Designing a small binder for a Rhabditida peptide-methionine (R)-S-oxide reductase

A cysteine, set in a loop between two tryptophans, marked the site studied on this peptide-methionine (R)-S-oxide reductase from Rhabditida. Its partner was an 80-residue minibinder. All structures and binding effects described here were predicted by computation, and none was measured.

Target sequence: MLNQNPPGPDDVGLKKLGEVKNPKEVSPSEWKKVLPAETYEVARNAGTEAPFSGAYDKFFEKGRYVCLCCGAELFNSDSKYWSGCGWPAFSKSVDNDLNIVRIEDNSHGMKRVEVRCKKCDAHLGHVFDDGPKETGERYCINSVCMAFEKKED

Starting binder: NKEEKLKKESKKLYKKFQKLILEINEKFADDKEKILEYAEVLSEILGGIDLEGGEDIELSEEEIKKLKEANKIAEKILKE

Predicted complex (target, then binder):
Amino acid sequence: MLNQNPPGPDDVGLKKLGEVKNPKEVSPSEWKKVLPAETYEVARNAGTEAPFSGAYDKFFEKGRYVCLCCGAELFNSDSKYWSGCGWPAFSKSVDNDLNIVRIEDNSHGMKRVEVRCKKCDAHLGHVFDDGPKETGERYCINSVCMAFEKKED
Amino acid sequence: NKEEKLKKESKKLYKKFQKLILEINEKFADDKEKILEYAEVLSEILGGIDLEGGEDIELSEEEIKKLKEANKIAEKILKE
Repeated sequence: MLNQNPPGPDDVGLKKLGEVKNPKEVSPSEWKKVLPAETYEVARNAGTEAPFSGAYDKFFEKGRYVCLCCGAELFNSDSKYWSGCGWPAFSKSVDNDLNIVRIEDNSHGMKRVEVRCKKCDAHLGHVFDDGPKETGERYCINSVCMAFEKKED
Repeated sequence: NKEEKLKKESKKLYKKFQKLILEINEKFADDKEKILEYAEVLSEILGGIDLEGGEDIELSEEEIKKLKEANKIAEKILKE
């Protein structure tokens, strides 16, 4: 990815659909029309981004991260840290998973916990128990699934 | 048995790497520029190795060499 500026709030897929819809009622074909191709594959079609390739892997600007599909608030920059694992990492979500659901994932011969957007069911990534002492958790999130809202000072 | 030996070594190196990375994040918590500098150095050494899976990762011999080097550099960073 050669884009140096991460997606902003106006890039949220649901906003591009032109009408207010329940995000869970948006069809795959509608998502495909409004999402970047890589975001669609990762968030809606069971893909994953390559390690160390995402816009937010080495990004530490102050602000909040929202679901690129539907705009739900997911993470705050205050919890972001560099994990060395190849994807953006957060030690906690906004309001203790307000907009995140956890799903047990035993695929690929590993026991992992998938995290999805609660409002639109977008795949976001996984959560692990090897994070900073404050929470013990590492949310490992695909950059292409998030938009960033910079916080004004 | 070679496969089990690699898996056991991968788990050991991964756990060490995560501990070192967390210590680096703590030591340089107020120095974003240093975090970015060290992230760039360590990312280049790792060369795209997939470390998402935690202690269940299985690394090739080449990937193990890269992770050993990354651990050595992370230790040097913490001694400064």

The binder laid two helices against the target's loops, including Trp82 and Cys85, while a loop of its own reached Trp87 and the strand residues Arg112 and Phe128. Each candidate carried substitutions in the binder and was compared with the baseline, the best design up to that point.

1. E52M and G53D changed the binder's loop. Glu52 had lain against target Trp87 and Phe128, with a salt bridge to Arg112 and a hydrogen bond to His126; Gly53 had grazed target Met110 and Phe128. Under these substitutions, predicted affinity moved sharply upward, and the candidate became the baseline. Met52 kept both aromatic contacts and a backbone hydrogen bond to target Arg138, and added Cys140. Asp53 met target Met110 and took over the salt bridge, while binder Leu51 gained a backbone hydrogen bond to target Cys85. The pair probably divided the work well, placing a nonpolar chain among the rings and the charge next door.

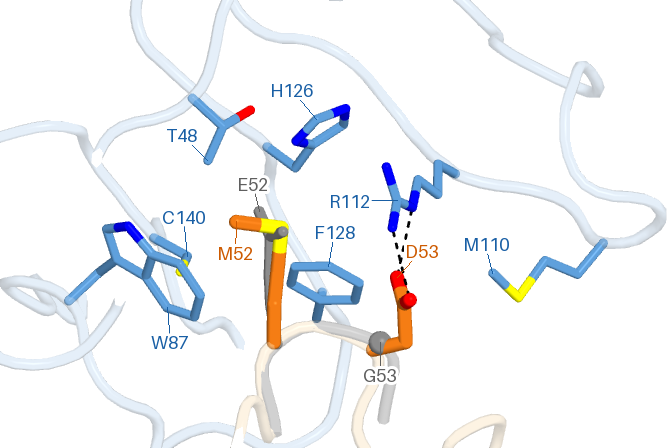
E52M and G53D near target Trp87, Arg112, Phe128 and Cys140, with old side chains gray, new ones orange and target residues blue. These views use one predicted model apiece and draw its polar contacts as dashes; some don't hold up in repeat predictions, and the text doesn't count them.

2. L42R replaced a leucine in the second helix that rested on target Trp82. The binder with L42R was predicted to underperform the baseline by a wide margin. Arg42 still touched Trp82, reached target Phe52 and hydrogen-bonded to the backbone of Gly84. These additions probably could not repay the cost of burying a charge among aromatic rings.

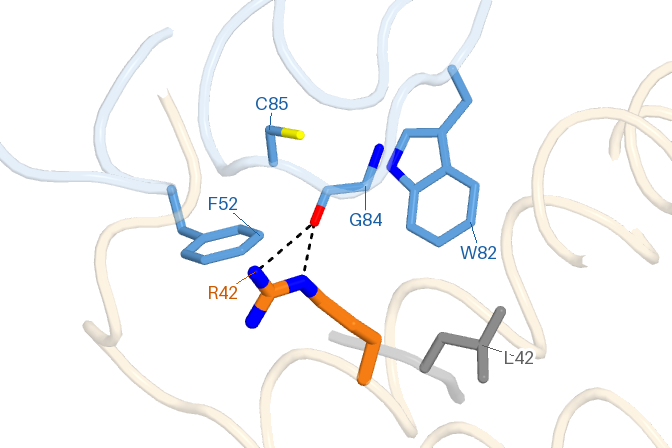
L42R beside target Phe52, Trp82 and Gly84.

3. Q18R lengthened a first-helix residue that only brushed target Ser83, Cys85 and Asp130. Its computed effect was to reduce binding. Arg18 hydrogen-bonded to the Ser83 backbone but lay close to target Arg138, and binder Tyr14 lost its packing on Cys85 and Asp130. Charge repulsion and a disturbed neighbor were plausible causes.

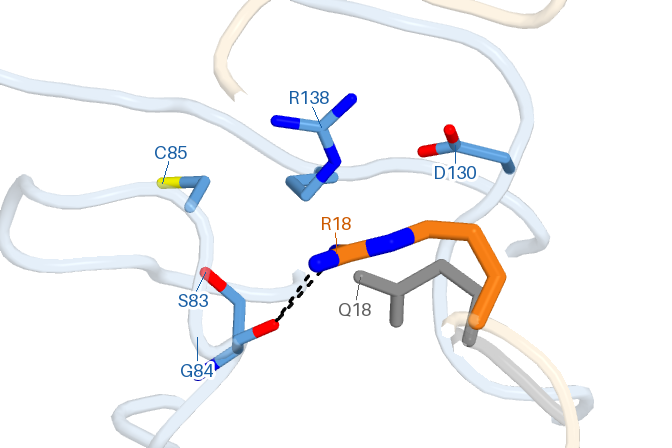
Q18R near target Ser83, Asp130 and Arg138.

4. I21L, D53E and D56N came together. In the first helix, Ile21 had packed against target Trp82 and Ser83; in the loop, Asp53 had paired with target Arg112 and Asp56 had skimmed Met110. Association with the target was strongly disfavored in the prediction. Yet Leu21 and Asn56 kept the same partners and Glu53 kept the salt bridge, so the contacts did not explain the loss.

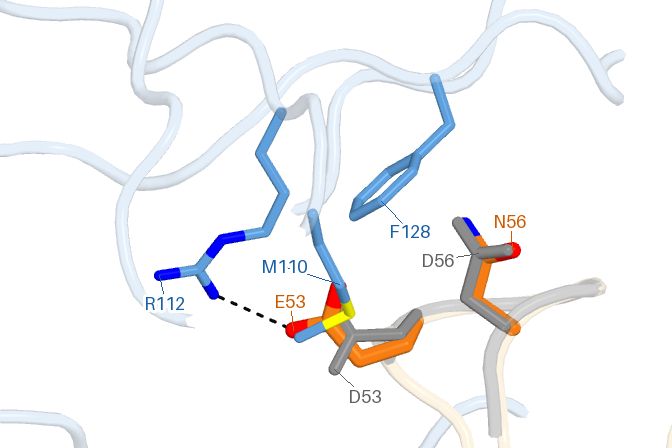
D53E and D56N near target Met110, Arg112 and Phe128.

5. K32P put proline in the second helix, where lysine had leaned on target Phe60. The modelled complex bound about as tightly as the baseline, which was retained. Pro32 made no lasting target contact, suggesting that the lysine's contribution had been small.

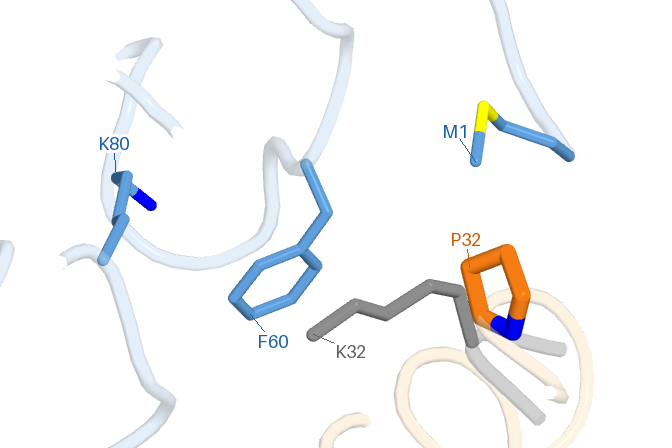
K32P near target Phe60 and Lys80.

6. V41I enlarged a second-helix residue that had no stable contact with the target. Predicted affinity hardly moved, and valine stayed. Ile41 also remained clear of the target, so the extra carbon presumably had little to act on.

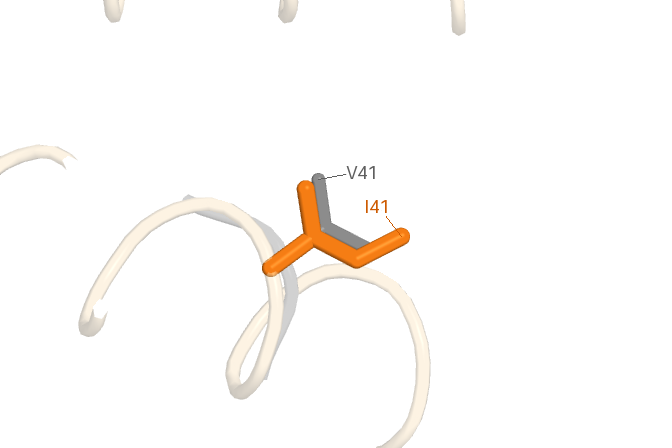
V41I, with no target residue close enough to be drawn.

7. L51I and D53P altered the loop, where Leu51 held target Cys85 through packing and a backbone hydrogen bond, and Asp53 engaged target Met110 and Arg112. This candidate was predicted to fall far short of the baseline. No reliable binding arrangement emerged. Proline necessarily removed the charge that paired with Arg112, and either it or the beta-branched isoleucine could have strained the loop.

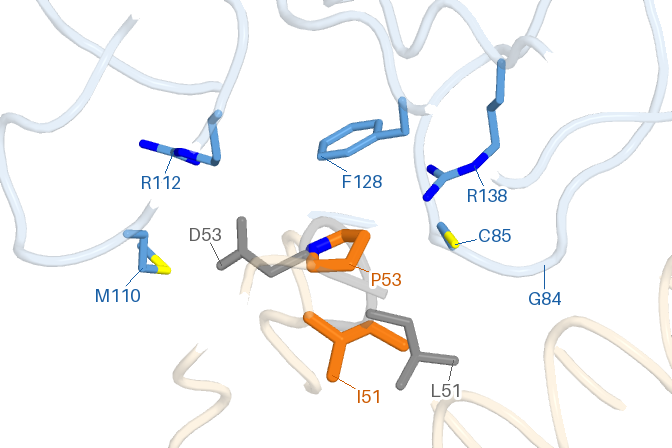
L51I and D53P near target Cys85, Met110 and Arg112.

8. L51F alone exchanged the leucine on target Cys85 for an aromatic residue. The modelled effect was a large reduction in binding. Phe51 still touched Cys85, but the backbone hydrogen bond disappeared. Binder Tyr14, Asp50 and Met52 also lost their packing on target Cys85, Trp87 and Phe128, respectively. The ring seemed to fit poorly in a space suited to leucine, unseating its neighbors.

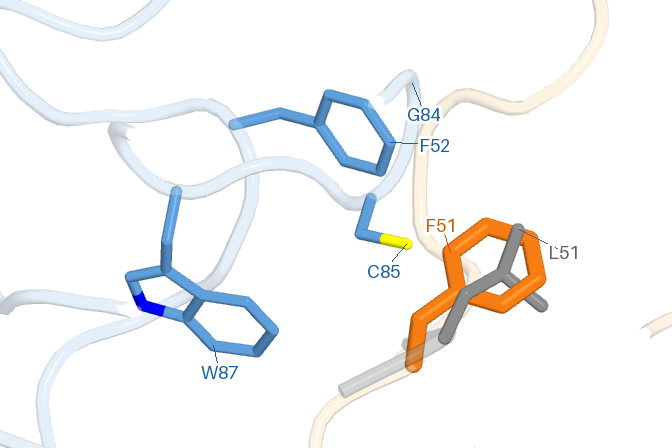
L51F among target Phe52, Cys85 and Trp87.

9. L36I shifted the branch point of a second-helix residue lying against target Lys58 and Phe60. Association was predicted to be favored over the baseline, and Ile36 was carried forward. It touched only Phe60. A better fit to that ring was possible, but the contacts offered no clear explanation.

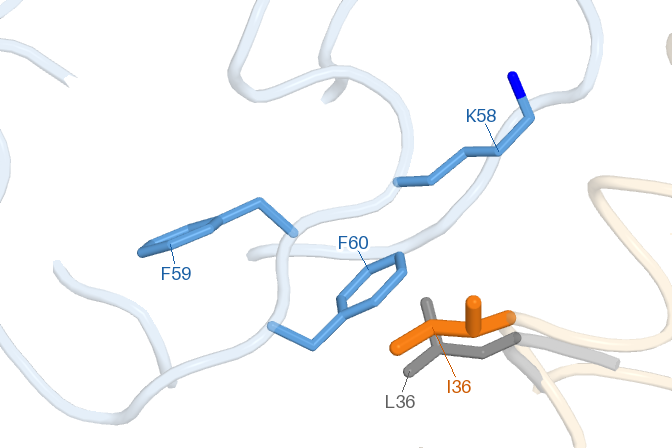
L36I beside target Lys58 and Phe60.

10. Q18R was tried on the new baseline, where Gln18 still lay lightly against target Ser83, Cys85 and Asp130. The complex was computed to bind less tightly. Arg18 again bonded to the Ser83 backbone and approached target Arg138, and binder Tyr14 lost its hold on Cys85 and Asp130. Binder Met52 gained contacts with target Cys85 and His126, apparently too little to offset the repulsion and disruption.

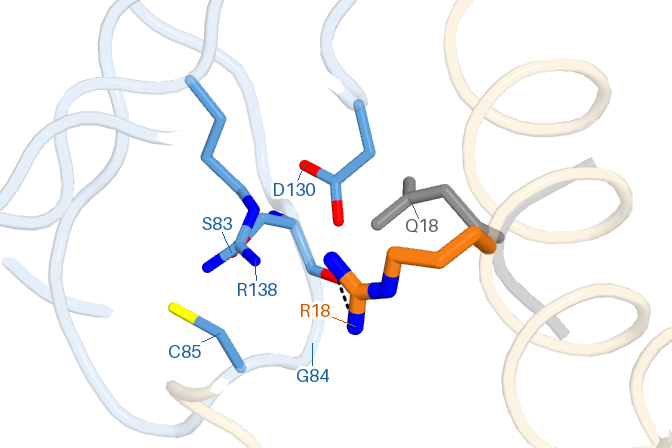
Q18R near target Ser83, Cys85, Asp130 and Arg138.

11. Q18R was next combined with F28Y and I49V. Besides the lightly engaged Gln18, these replaced Phe28, which sat off the interface in the first helix, and loop residue Ile49, which grazed target Pro51, Phe52 and Cys85. Predicted affinity stayed about level, and none was adopted. Tyr28 made no steady contact and Val49 only brushed Phe52. Arg18 now packed on target Asp130 and bonded to its backbone, without the close approach to Arg138. The cost of arginine thus seemed to depend on where it settled.

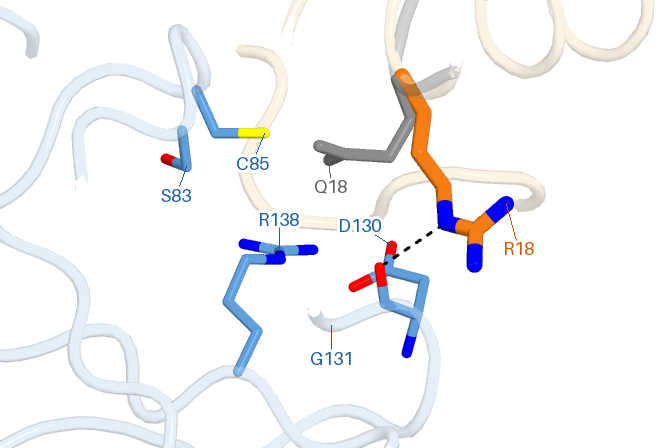
Q18R near target Asp130, Gly131 and Arg138.

12. Q18E, A39S and D56N made up another candidate. Gln18 had sat at the edge of target Asp130, Ala39 in the second helix had packed against target Lys58 and Trp82, and Asp56 had lacked a steady partner. The binder was predicted to underperform the baseline severely, and its placement on the target was uncertain. An acid near Asp130 or a hydroxyl against Trp82 might have been unfavorable, but neither was tested alone.

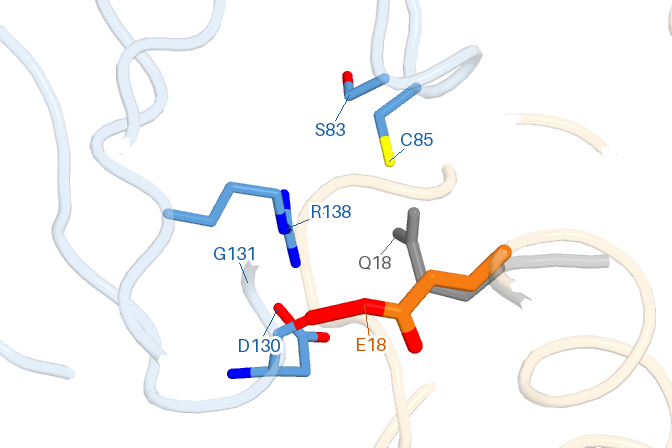
Q18E near target Ser83, Asp130 and Arg138.

13. N25Y, L51M and D56N were made together. Asn25, in the first helix, had rested on target Tyr81 and hydrogen-bonded to the Trp82 backbone; Leu51 had held target Cys85, and Asp56 had been free. The computed effect was to reduce binding greatly. No trustworthy complex was obtained. Tyrosine may have been too bulky to preserve the hydrogen bond, or methionine a poor match for leucine's space, though the causes could not be separated.

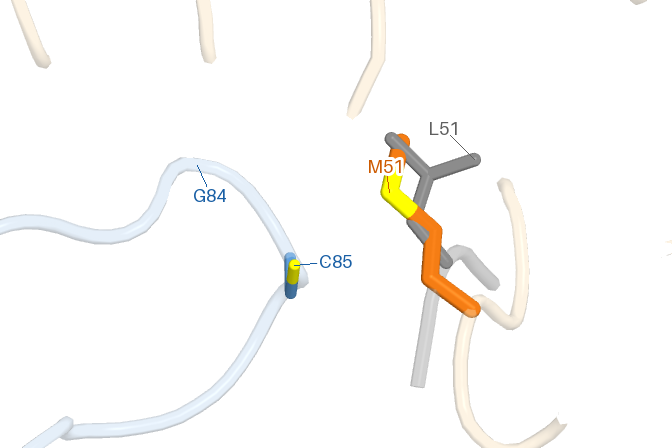
L51M near target Gly84 and Cys85, with the variant laid onto the earlier design's pose.

14. Y14F, F17W and D56R changed the first helix and the loop. Tyr14 had packed on target Cys85 and Asp130 and hydrogen-bonded to the latter, Phe17 had covered target Gly84, and Asp56 had remained unpaired. Predicted association was favored, and all three entered the baseline. Phe14 kept only Cys85, while Trp17 added target Trp82 and a hydrogen bond to the Gly84 backbone. Arg56 packed on target His108 and Arg112, despite the latter's like charge, and hydrogen-bonded to His108 and the Met110 backbone. Binder Asp53 also reached target Phe128. The wider interface probably outweighed the lost bond, although no single substitution could be credited.

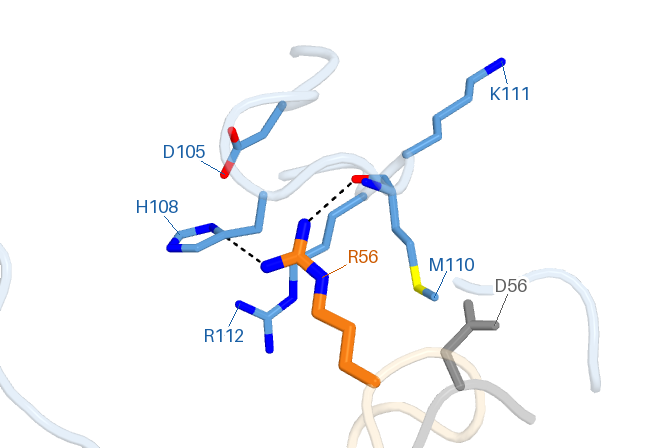
D56R near target His108, Met110 and Arg112.

15. W17F, M52E and R56E affected three binder contacts: Trp17 on target Trp82 and Gly84, Met52 among Trp87, Phe128 and Cys140, and Arg56 at His108 and Met110. The complex was predicted to bind far less tightly. Its geometry could not be assigned with confidence. Phenylalanine lacked the indole's hydrogen-bond donor, and the two glutamates removed a nonpolar contact and reversed a charge in an already acidic loop; any of these could have contributed.

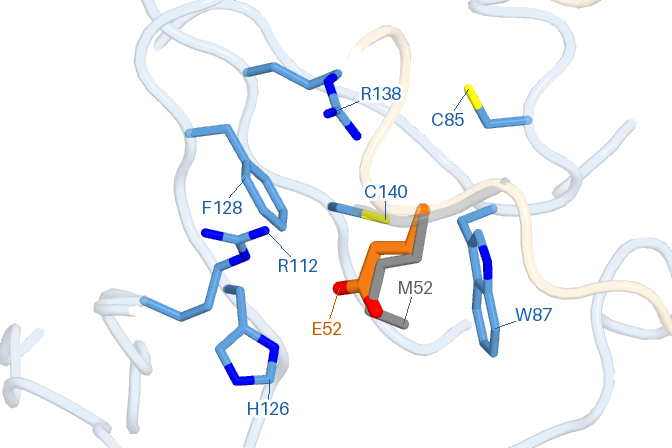
M52E among target Trp87, Arg112, Phe128 and Cys140.

16. Q18F and I49V replaced two marginal contacts, Gln18 near target Ser83, Cys85, Asp130 and Arg138, and Ile49 near target Pro51, Phe52 and Cys85. Under this pair, modelled affinity moved steeply downward. Phe18 pressed on Asp130 and Arg138, while Val49 stayed peripheral. Binder Phe14 left target Cys85, Asp53 left Phe128, and Arg56 lost its bond to His108. Since I49V had appeared in a neutral candidate, a bulky ring against charged residues was the likelier, though unproven, cause.

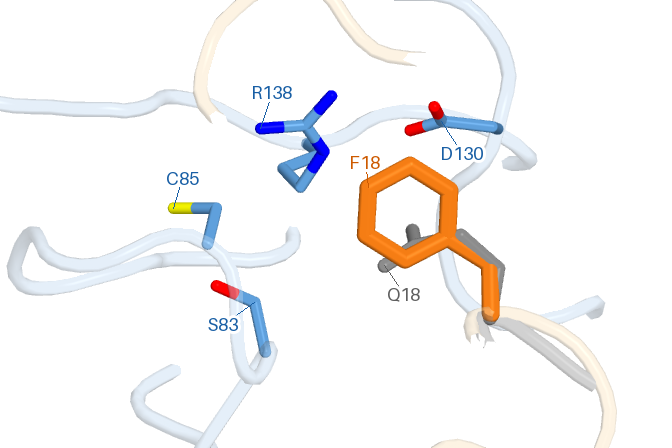
Q18F beside target Asp130 and Arg138.

17. D50E lengthened the acidic loop residue resting on target Trp87. This binder was predicted to underperform the baseline. Glu50 kept Trp87, but hydrogen bonds from binder Leu51 to target Cys85 and from binder Arg56 to target His108 were lost. One extra methylene seemed enough to shift the loop.

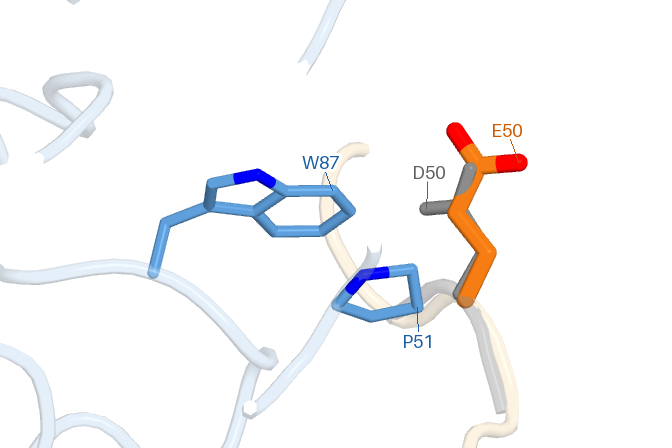
D50E beside target Pro51 and Trp87.

The best design overall was candidate 14, carrying Y14F, F17W, L36I, E52M, G53D and D56R. It was predicted to bind far better than the starting binder, with a confidently modelled interface.

Final binder: NKEEKLKKESKKLFKKWQKLILEINEKFADDKEKIIEYAEVLSEILGGIDLMDGERIELSEEEIKKLKEANKIAEKILKE

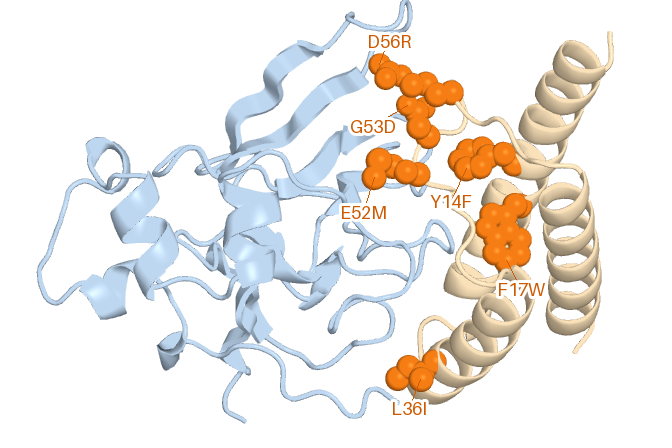
The whole final complex, with the target pale blue, the binder pale orange and side chains that differ from the start as orange spheres.

The predictions favored a closely fitted binder loop: a short acid at 50 on target Trp87, leucine at 51 with its backbone bonded to Cys85, methionine at 52 among Trp87, Phe128 and Cys140, and aspartate at 53 paired with Arg112. In the helices, they favored leucine at 42 against target Trp82 and isoleucine at 36 against Phe60. As a group, binder Phe14 on target Cys85, Trp17 at Gly84 and Arg56 at His108 also helped. Binder Ile21, Asn25 and Ala39 lined target Trp82 and were changed only in unfavorable combinations, so their individual needs remained uncertain.

The predictions disfavored a positive charge at binder position 42, a ring at 51 and a longer acid at 50, and no candidate replacing Gln18 improved on its baseline. Positions 32 and 41 tolerated the substitutions tried. Overall, the modelled target preferred nonpolar side chains of matching shape on its aromatic surface, with hydrogen bonds to its loop backbone left intact.